# Tuning a nanobody against a DUF2294 domain protein

Target, a DUF2294 domain-containing protein from Actinomycetota: MAIADGPLDGEALLSAITDAMIGLHERYYHRPPVTAKCQLMGDDLLACVLGSVYTDVEKTLIEIERAPIVQDNRNAFQRAMEGRFISAVETLSGRAVVLFISSHNIGPDLEVELFFFADPP

Starting binder, a 123-residue nanobody (VHH): QVQLQESGGGLVQPGGSLRLSCAASGDTSNIAVVGWYRQAPGHQRELVAVKGRRSGPTYTESVKGRFTISRDNARKMVYLQMNSLKPEDTAVYYCNAVSLDLARLKPEKYNYWGQGTQVTVSS

The predicted pose of the binder on its target:
Amino acid sequence: MAIADGPLDGEALLSAITDAMIGLHERYYHRPPVTAKCQLMGDDLLACVLGSVYTDVEKTLIEIERAPIVQDNRNAFQRAMEGRFISAVETLSGRAVVLFISSHNIGPDLEVELFFFADPP
Amino acid sequence: QVQLQESGGGLVQPGGSLRLSCAASGDTSNIAVVGWYRQAPGHQRELVAVKGRRSGPTYTESVKGRFTISRDNARKMVYLQMNSLKPEDTAVYYCNAVSLDLARLKPEKYNYWGQGTQVTVSS
């Protein structure tokens, strides 16, 4: 059923998406990223860069040279969370996401979430 | 269900200051983003400032350095401190809140608006 309120745009949209990305990490990974920035590039690519995302446990595993365990865990968790990330973006923007790409980096500690929209505004 | 009520508007001379307040009531647990918008006669409502729980604040260019949005979650208040006011800032100012329940797989978005408070900047 359609929501009565219309979609957000501009800086209100970007702020809401940024808050949602932080909130989903806090809620389901129990550790919000320290930095977050989202930007709409052109009319059809939303890019979110999240910094300092690893938990203390994950940092310990990286420090003792067990980084592949962290990467496997993050990849699995990201896959499980993909629907929630996409749904939040679709709900806030009112636009369909046709491709989602997620990547994590061990050093520097960054996560990138890319959302490609189906229709231009 | 969220209700928003603004206060603190009024008449002020150029260069003066005002502090707008917005009291939120009802179920505020899923409020993701709060903001202030303004509408001058003959113009569309425009964003002034927006802040998430841990994101922002972000301001429209014309108010950067002069306006500050803040949020007191314990008191369910949103504020807009307006300094160095200009005649161009004259408008009705509206408080806004956006809710999104991140616990749901397919969340729904709701927008809430206050009734507005008049700010007039003139000598």
């Amino acid at each position: 059923m359609a929501i009565a309120d219309g979609p957000l745009d501009g800086e209100a949209l970007l702020s809401a998406i940024t808050d949602a990305m932080i909130g989903l990490h806090e809620r389901y990974y129990h550790r919000p990223p320290v930095t977050a920035k989202c930007q709409l590039m052109g009319d059809d690519l939303l890019a979110c860069v999240l910094g300092s995302v690893y938990t203390d446990v994950e940092k310990t595993l990286i420090e003792i040279e067990r980084a592949p365990i962290v990467q496997d865990n993050r990849n699995a968790f990201q896959r499980a969370m993909e629907g929630r990330f996409i749904s939040a973006v679709e709900t806030l923007s009112g636009r369909a996401v046709v491709l989602f790409i997620s990547s994590h980096n061990i050093g520097p500690d960054l996560e990138v979430e890319l959302f490609f929209f189906a229709d231009p505004p | 269900q969220v209700q928003l009520q603004e206060s603190g508007g009024g008449l002020v001379q150029p260069g003066g200051s005002l502090r707008l307040s917005c009291a939120a009531s009802g179920d505020t647990s899923n409020i993701a983003v709060v903001g202030w918008y303004r509408q001058a006669p003959g113009h569309q409502r425009e964003l002034v400032a927006v802040k998430g729980r841990r994101s922002g604040p972000t301001y429209t260019e014309s108010v950067k350095g002069r306006f500050t949005i803040s949020r007191d979650n314990a008191r369910k208040m949103v504020y807009l401190q307006m300094n160095s006011l200009k005649p161009e800032d004259t408008a009705v100012y509206y408080c806004n809140a956006v809710s999104l329940d991140l616990a749901r797989l397919k969340p729904e978005k709701y927008n809430y608006w206050g009734q507005g408070t008049q700010v007039t900047v003139s000598s």

The site spans two helical stretches of the target, E11 to Y28 and G83 to L92, plus its N-terminal loop. The nanobody's CDR1 and CDR2 sit against the first stretch, while CDR3 reaches all three parts. Numbering is sequential along each chain, with no antibody scheme.

All structures and binding effects here are computed, not measured, and may be mistaken. Each mutant is built on, and compared with, the current lead, which at first is the starting binder.

## 1. R53Y + L100N

R53 in CDR2 hydrogen bonds through its backbone to target D19, and L100 in CDR3 rests on target T91 and L92.

Note re R53Y + L100N: predicted affinity drops sharply, so the lead stays. The mutant has no reliable docked model. Asparagine may suit a greasy patch poorly, but the tyrosine could also be responsible.

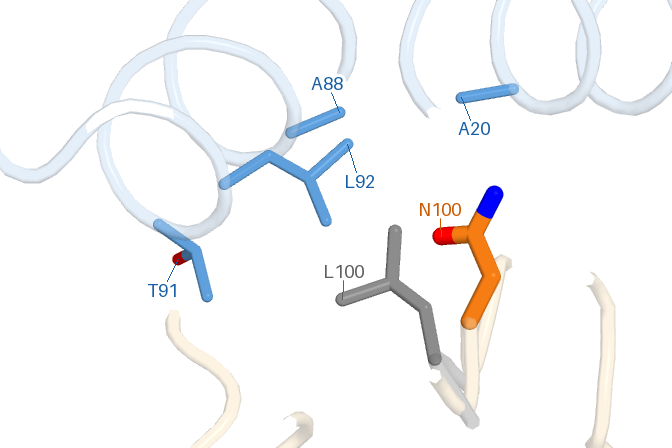
L100N beside target A20, A88, T91 and L92, with the old side chain gray, the new one orange and target residues blue. These views use one predicted model apiece and draw its polar contacts as dashes; the discussion ignores those that don't recur across predictions.

## 2. R53S + L105E

R53 again offers its backbone to target D19. L105 in CDR3 lies against target R84 and makes a backbone hydrogen bond to S87.

All told, this variant is predicted to bind more strongly, and it becomes the current lead. S53 keeps the D19 bond, while E105 still touches R84 but loses S87. Binder R54 gains a salt bridge and a backbone bond to D19, although binder S55 lets go of target S15 and T18. The smaller serine may let CDR2 settle around D19. Glutamate could also complement R84, though no salt bridge appears there.

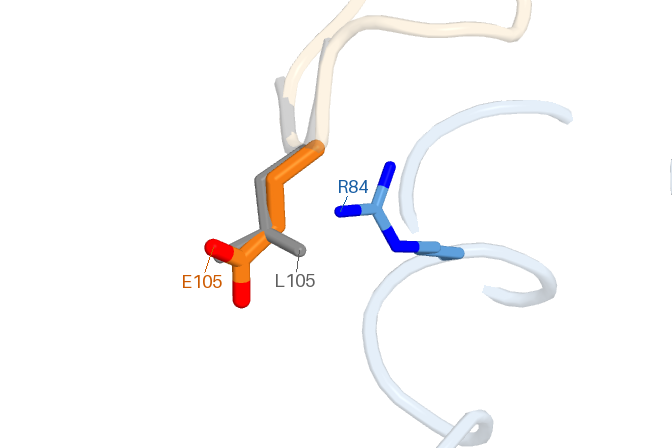
L105E next to target R84.

## 3. R54S + E105I

R54 in CDR2 lies along target I22 and G23, forms salt bridges with D19 and E26, and bonds to D19 through its backbone. E105 touches target R84.

The modeling suggests that R54S + E105I loosens binding greatly, so neither swap is kept. No convincing complex emerges. Serine is too short to span those carboxylates and has no charge to offer them, making it the likelier cause.

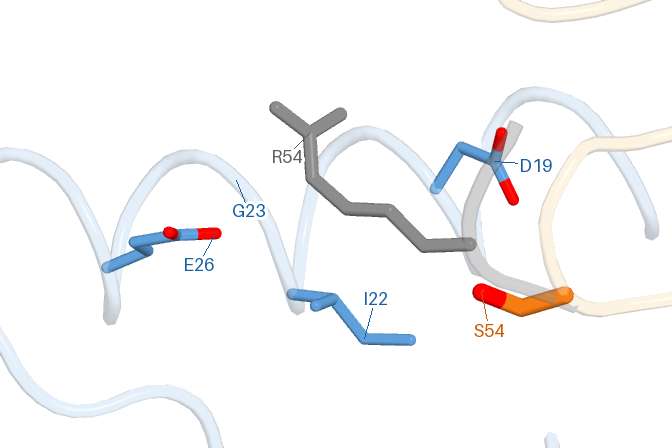
R54S with target D19, I22, G23 and E26.

## 4. R54K + A103V

R54 bridges target D19 and E26, and A103 in CDR3 makes a backbone hydrogen bond to target R84.

Should the binder carry R54K + A103V, its predicted affinity will fall steeply. The lead is unchanged, and the mutant's placement is uncertain. Lysine keeps the charge but lacks arginine's broad guanidinium group, which may be needed to engage both acids. Alternatively, branched valine may distort CDR3.

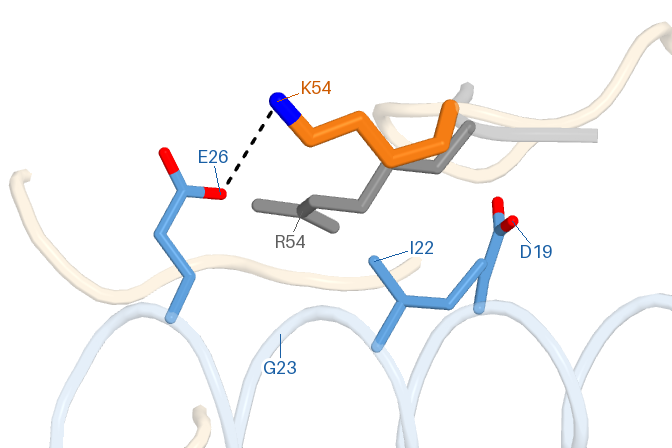
R54K with target D19, I22, G23 and E26.

## 5. V50A + L100A

V50 in CDR2 covers target E11, A12 and S15, while L100 leans on target L92.

Note re V50A + L100A: computed affinity is much weaker, and both are dropped. There is no dependable complex to inspect. Each swap trims a nonpolar side chain to a methyl group, plausibly leaving gaps in two parts of the interface.

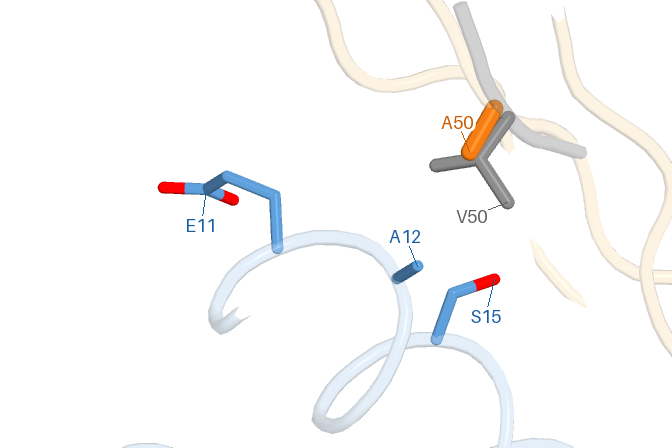
V50A near target E11, A12 and S15.

## 6. L100P + P107L

L100 touches target L92. P107, also in CDR3, sits on target S87 and accepts a backbone hydrogen bond from T91.

All told, this variant is expected to bind far more weakly, leaving the lead in place. It finds no trustworthy position on the target. Moving a proline changes where the loop can bend, and this is also another large loss in which L100 is replaced.

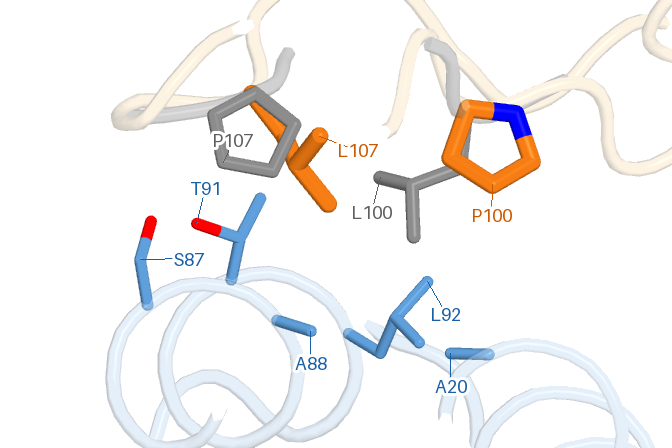
L100P and P107L among target A20, S87, A88, T91 and L92.

## 7. L102D + K109R

Both positions are in CDR3. L102 nestles against target A20, G23 and L24, while K109 hydrogen bonds to the backbone of target G6 and lies across L8 and L92.

The modeling suggests that L102D + K109R loosens binding severely, so the lead holds. The docking is too uncertain to read contacts from. Burying aspartate in a nonpolar hollow is costly, so I suspect it more than the conservative arginine swap.

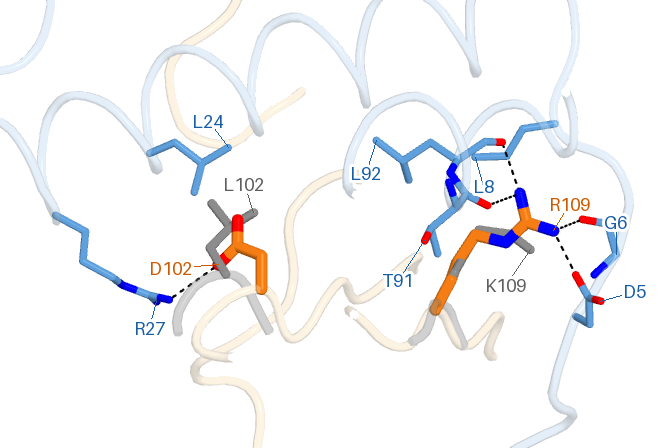
L102D and K109R with target D5, G6, L8, L24, R27, T91 and L92.

## 8. A32F + Y110D

A32 in CDR1 touches target D19. Y110 in CDR3 has no persistent contact with the target.

Should the binder carry A32F + Y110D, its predicted affinity will fall, so neither goes forward. F32 reaches target A16 and L92 as well as D19, and D110 makes no lasting contact. Meanwhile binder V33 and G52 lose target S15, and binder N111 loses its packing against D5. The ring may wedge its neighbors away, though an indirect effect of D110 is possible.

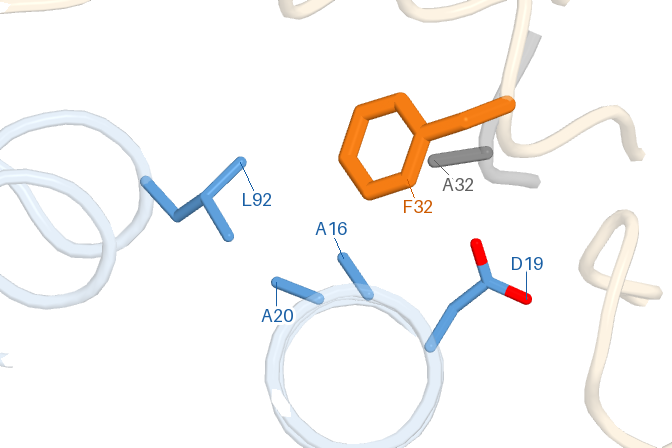
A32F among target A16, D19, A20 and L92.

## 9. E105I + K109F

E105 rests against target R84. K109 bonds to the target's G6 backbone and covers L8 and L92.

Note re E105I + K109F: predicted affinity stays about the same, and the lead is retained. I105 keeps R84 and restores the backbone bond to S87. F109 gives up the G6 hydrogen bond but spreads over G6, L8, T91 and L92, perhaps an even trade. Neither charge looks essential, which adds to the suspicion on R54S in mutant 3.

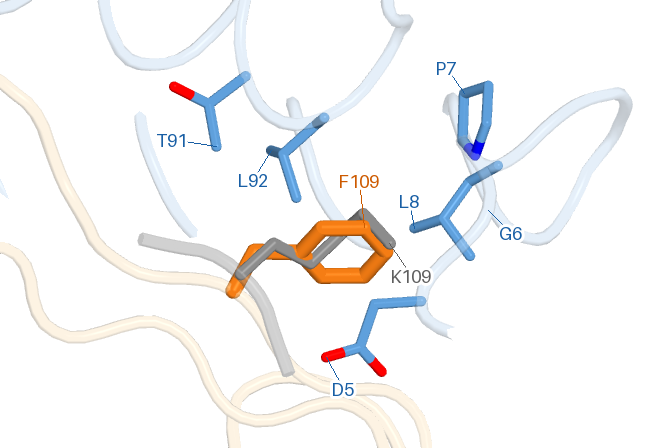
K109F with target D5, G6, P7, L8, T91 and L92.

## 10. V33T + N111Q

V33 in CDR1 touches target S15 and A16. N111, near the end of CDR3, contacts and hydrogen bonds to target D5.

All told, this variant is predicted to bind more strongly, and it takes over as the current lead. T33 keeps both contacts, and Q111 trades D5 for a hydrogen bond to the G6 backbone. Threonine preserves valine's branched shape with added polarity, and the longer glutamine may reach the target's loop more comfortably. Either could account for the gain.

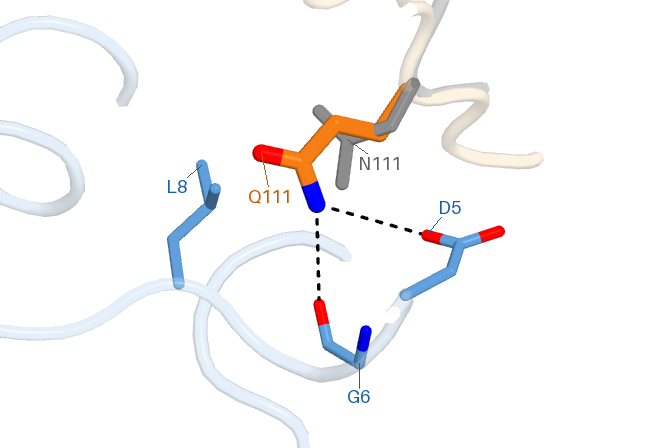
N111Q beside target D5, G6 and L8.

## 11. R54D + K109D

R54 pairs with target D19 and E26, while K109 contacts target G6, L8 and L92.

The modeling suggests that R54D + K109D loosens binding drastically, so both are discarded. No credible binding arrangement results. D54 would face two like charges, so repulsion is a likely contributor, and D109 would bring a carboxylate close to two leucines.

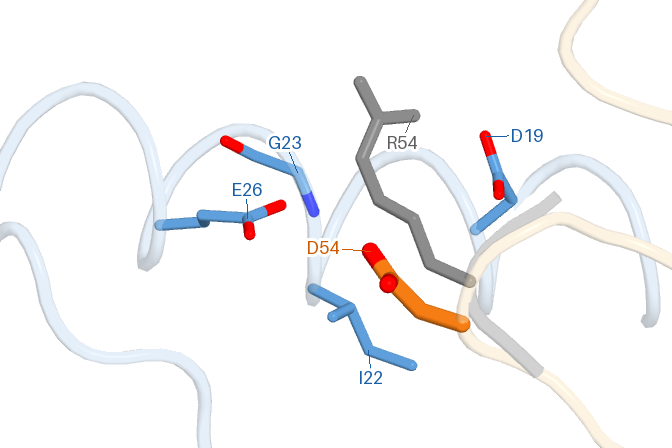
R54D, with the variant laid onto the earlier design's pose, near target D19, I22, G23 and E26.

## 12. V98W + P107H

V98 in CDR3 touches target L8, and P107 holds its backbone bond to target T91.

Should the binder carry V98W + P107H, its predicted affinity will fall a long way, so the lead stands. Yet W98 extends to target A16 and L92, and H107 lies along R84, S87, A88 and T91 with added hydrogen bonds. Binder T33 loses target S15, and framework L47 loses E11. Crowding by the larger rings is possible, but the contacts don't explain so large a drop.

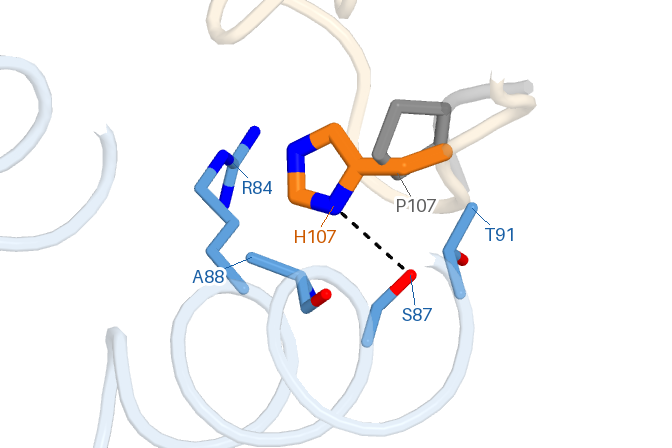
P107H against target R84, S87, A88 and T91.

## 13. P107I + Y110E

P107 has the backbone bond to target T91, and Y110 makes no lasting target contact.

Note re P107I + Y110E: predicted affinity improves, making this the current lead. I107 fits among target L24, R84, S87 and A88 and bonds through its backbone to S87. Binder K109 picks up a backbone bond to T91, and binder A103 switches its own from R84 to Y28. Isoleucine probably fills a nonpolar niche between the helices. E110 stays clear of the target, though it could help indirectly.

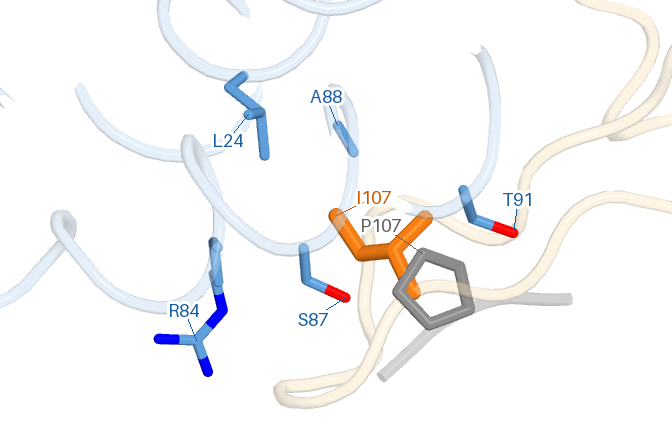
P107I among target L24, R84, S87, A88 and T91.

## 14. T33S + I107Q

T33 touches target S15 and A16. I107 occupies the niche formed by target L24, R84, S87 and A88.

All told, this variant is expected to bind more weakly, and it is set aside. S33 only grazes its partners. Q107 makes backbone bonds to S87 and T91 but no longer reaches L24 or R84. Both swaps remove a branched side chain, so poorer packing is a reasonable explanation.

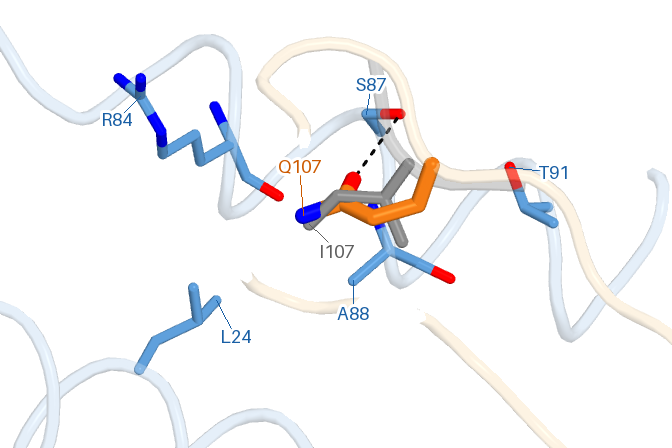
I107Q with target L24, R84, S87, A88 and T91.

## 15. S53Y + L102Y

S53 bonds through its backbone to target D19. L102 sits against target A20, G23 and L24, with a backbone bond to Y28.

The modeled complex suggests that S53Y + L102Y loosens binding greatly, so the lead is kept. Both tyrosines preserve those contacts, but binder I107 loses target L24 and binder K109 loses its T91 backbone bond. Y102 may crowd I107, although Y53 also featured in mutant 1. These small shifts don't fully explain the loss.

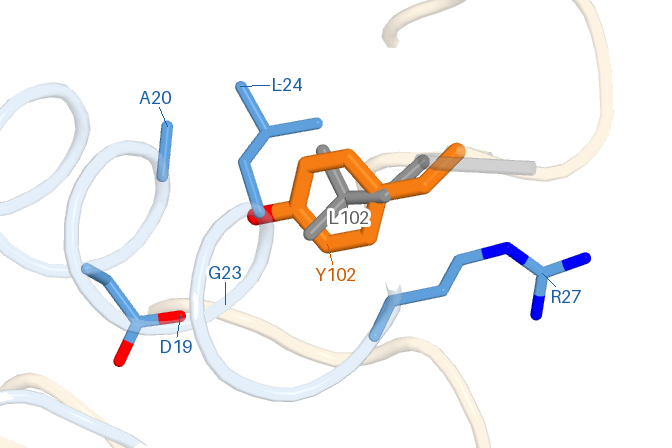
L102Y near target D19, A20, G23, L24 and R27.

## The resulting design

The best design is mutant 13, which carries V33T + R53S + L105E + P107I + Y110E + N111Q. It is predicted to bind far more strongly than the starting binder, with a confidently modeled interface.

Final sequence: QVQLQESGGGLVQPGGSLRLSCAASGDTSNIATVGWYRQAPGHQRELVAVKGSRSGPTYTESVKGRFTISRDNARKMVYLQMNSLKPEDTAVYYCNAVSLDLAREKIEKEQYWGQGTQVTVSS

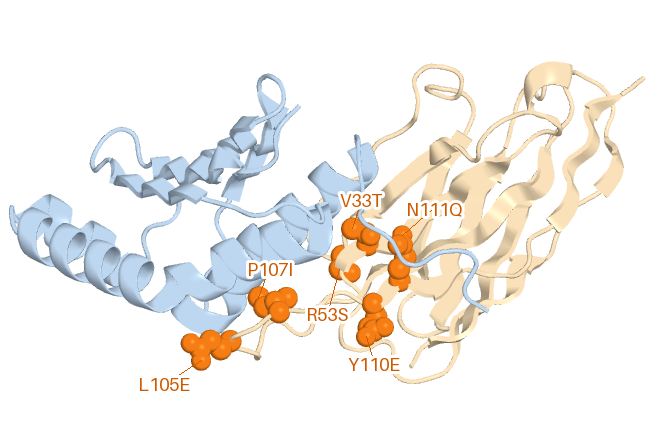
The whole final complex, with the target pale blue, the binder pale orange and side chains that differ from the start as orange spheres.

## What this target wants

Because the swaps come in pairs, preferences at single positions are inferences. The predictions favor arginine at binder position 54, bridging target D19 and E26. Every mutant replacing it fares much worse, even with lysine.

They also favor medium aliphatic side chains in CDR3: V98 on target L8, L100 on L92, L102 against A20, G23 and L24, and I107 between the helices. Along target S15, A16 and D19, the favored binder residues are compact: A32, T33, V50 and S53. K109 and Q111 hold the target's G6 backbone, although positions 105 and 109 appear to tolerate nonpolar replacements.

The predictions argue against an acid at binder position 54 or 102, shrinking the nonpolar anchors, and aromatic rings at 32, 53, 98, 102 or 107. Against this target, extra contacts from a larger side chain do not reliably mean tighter predicted binding.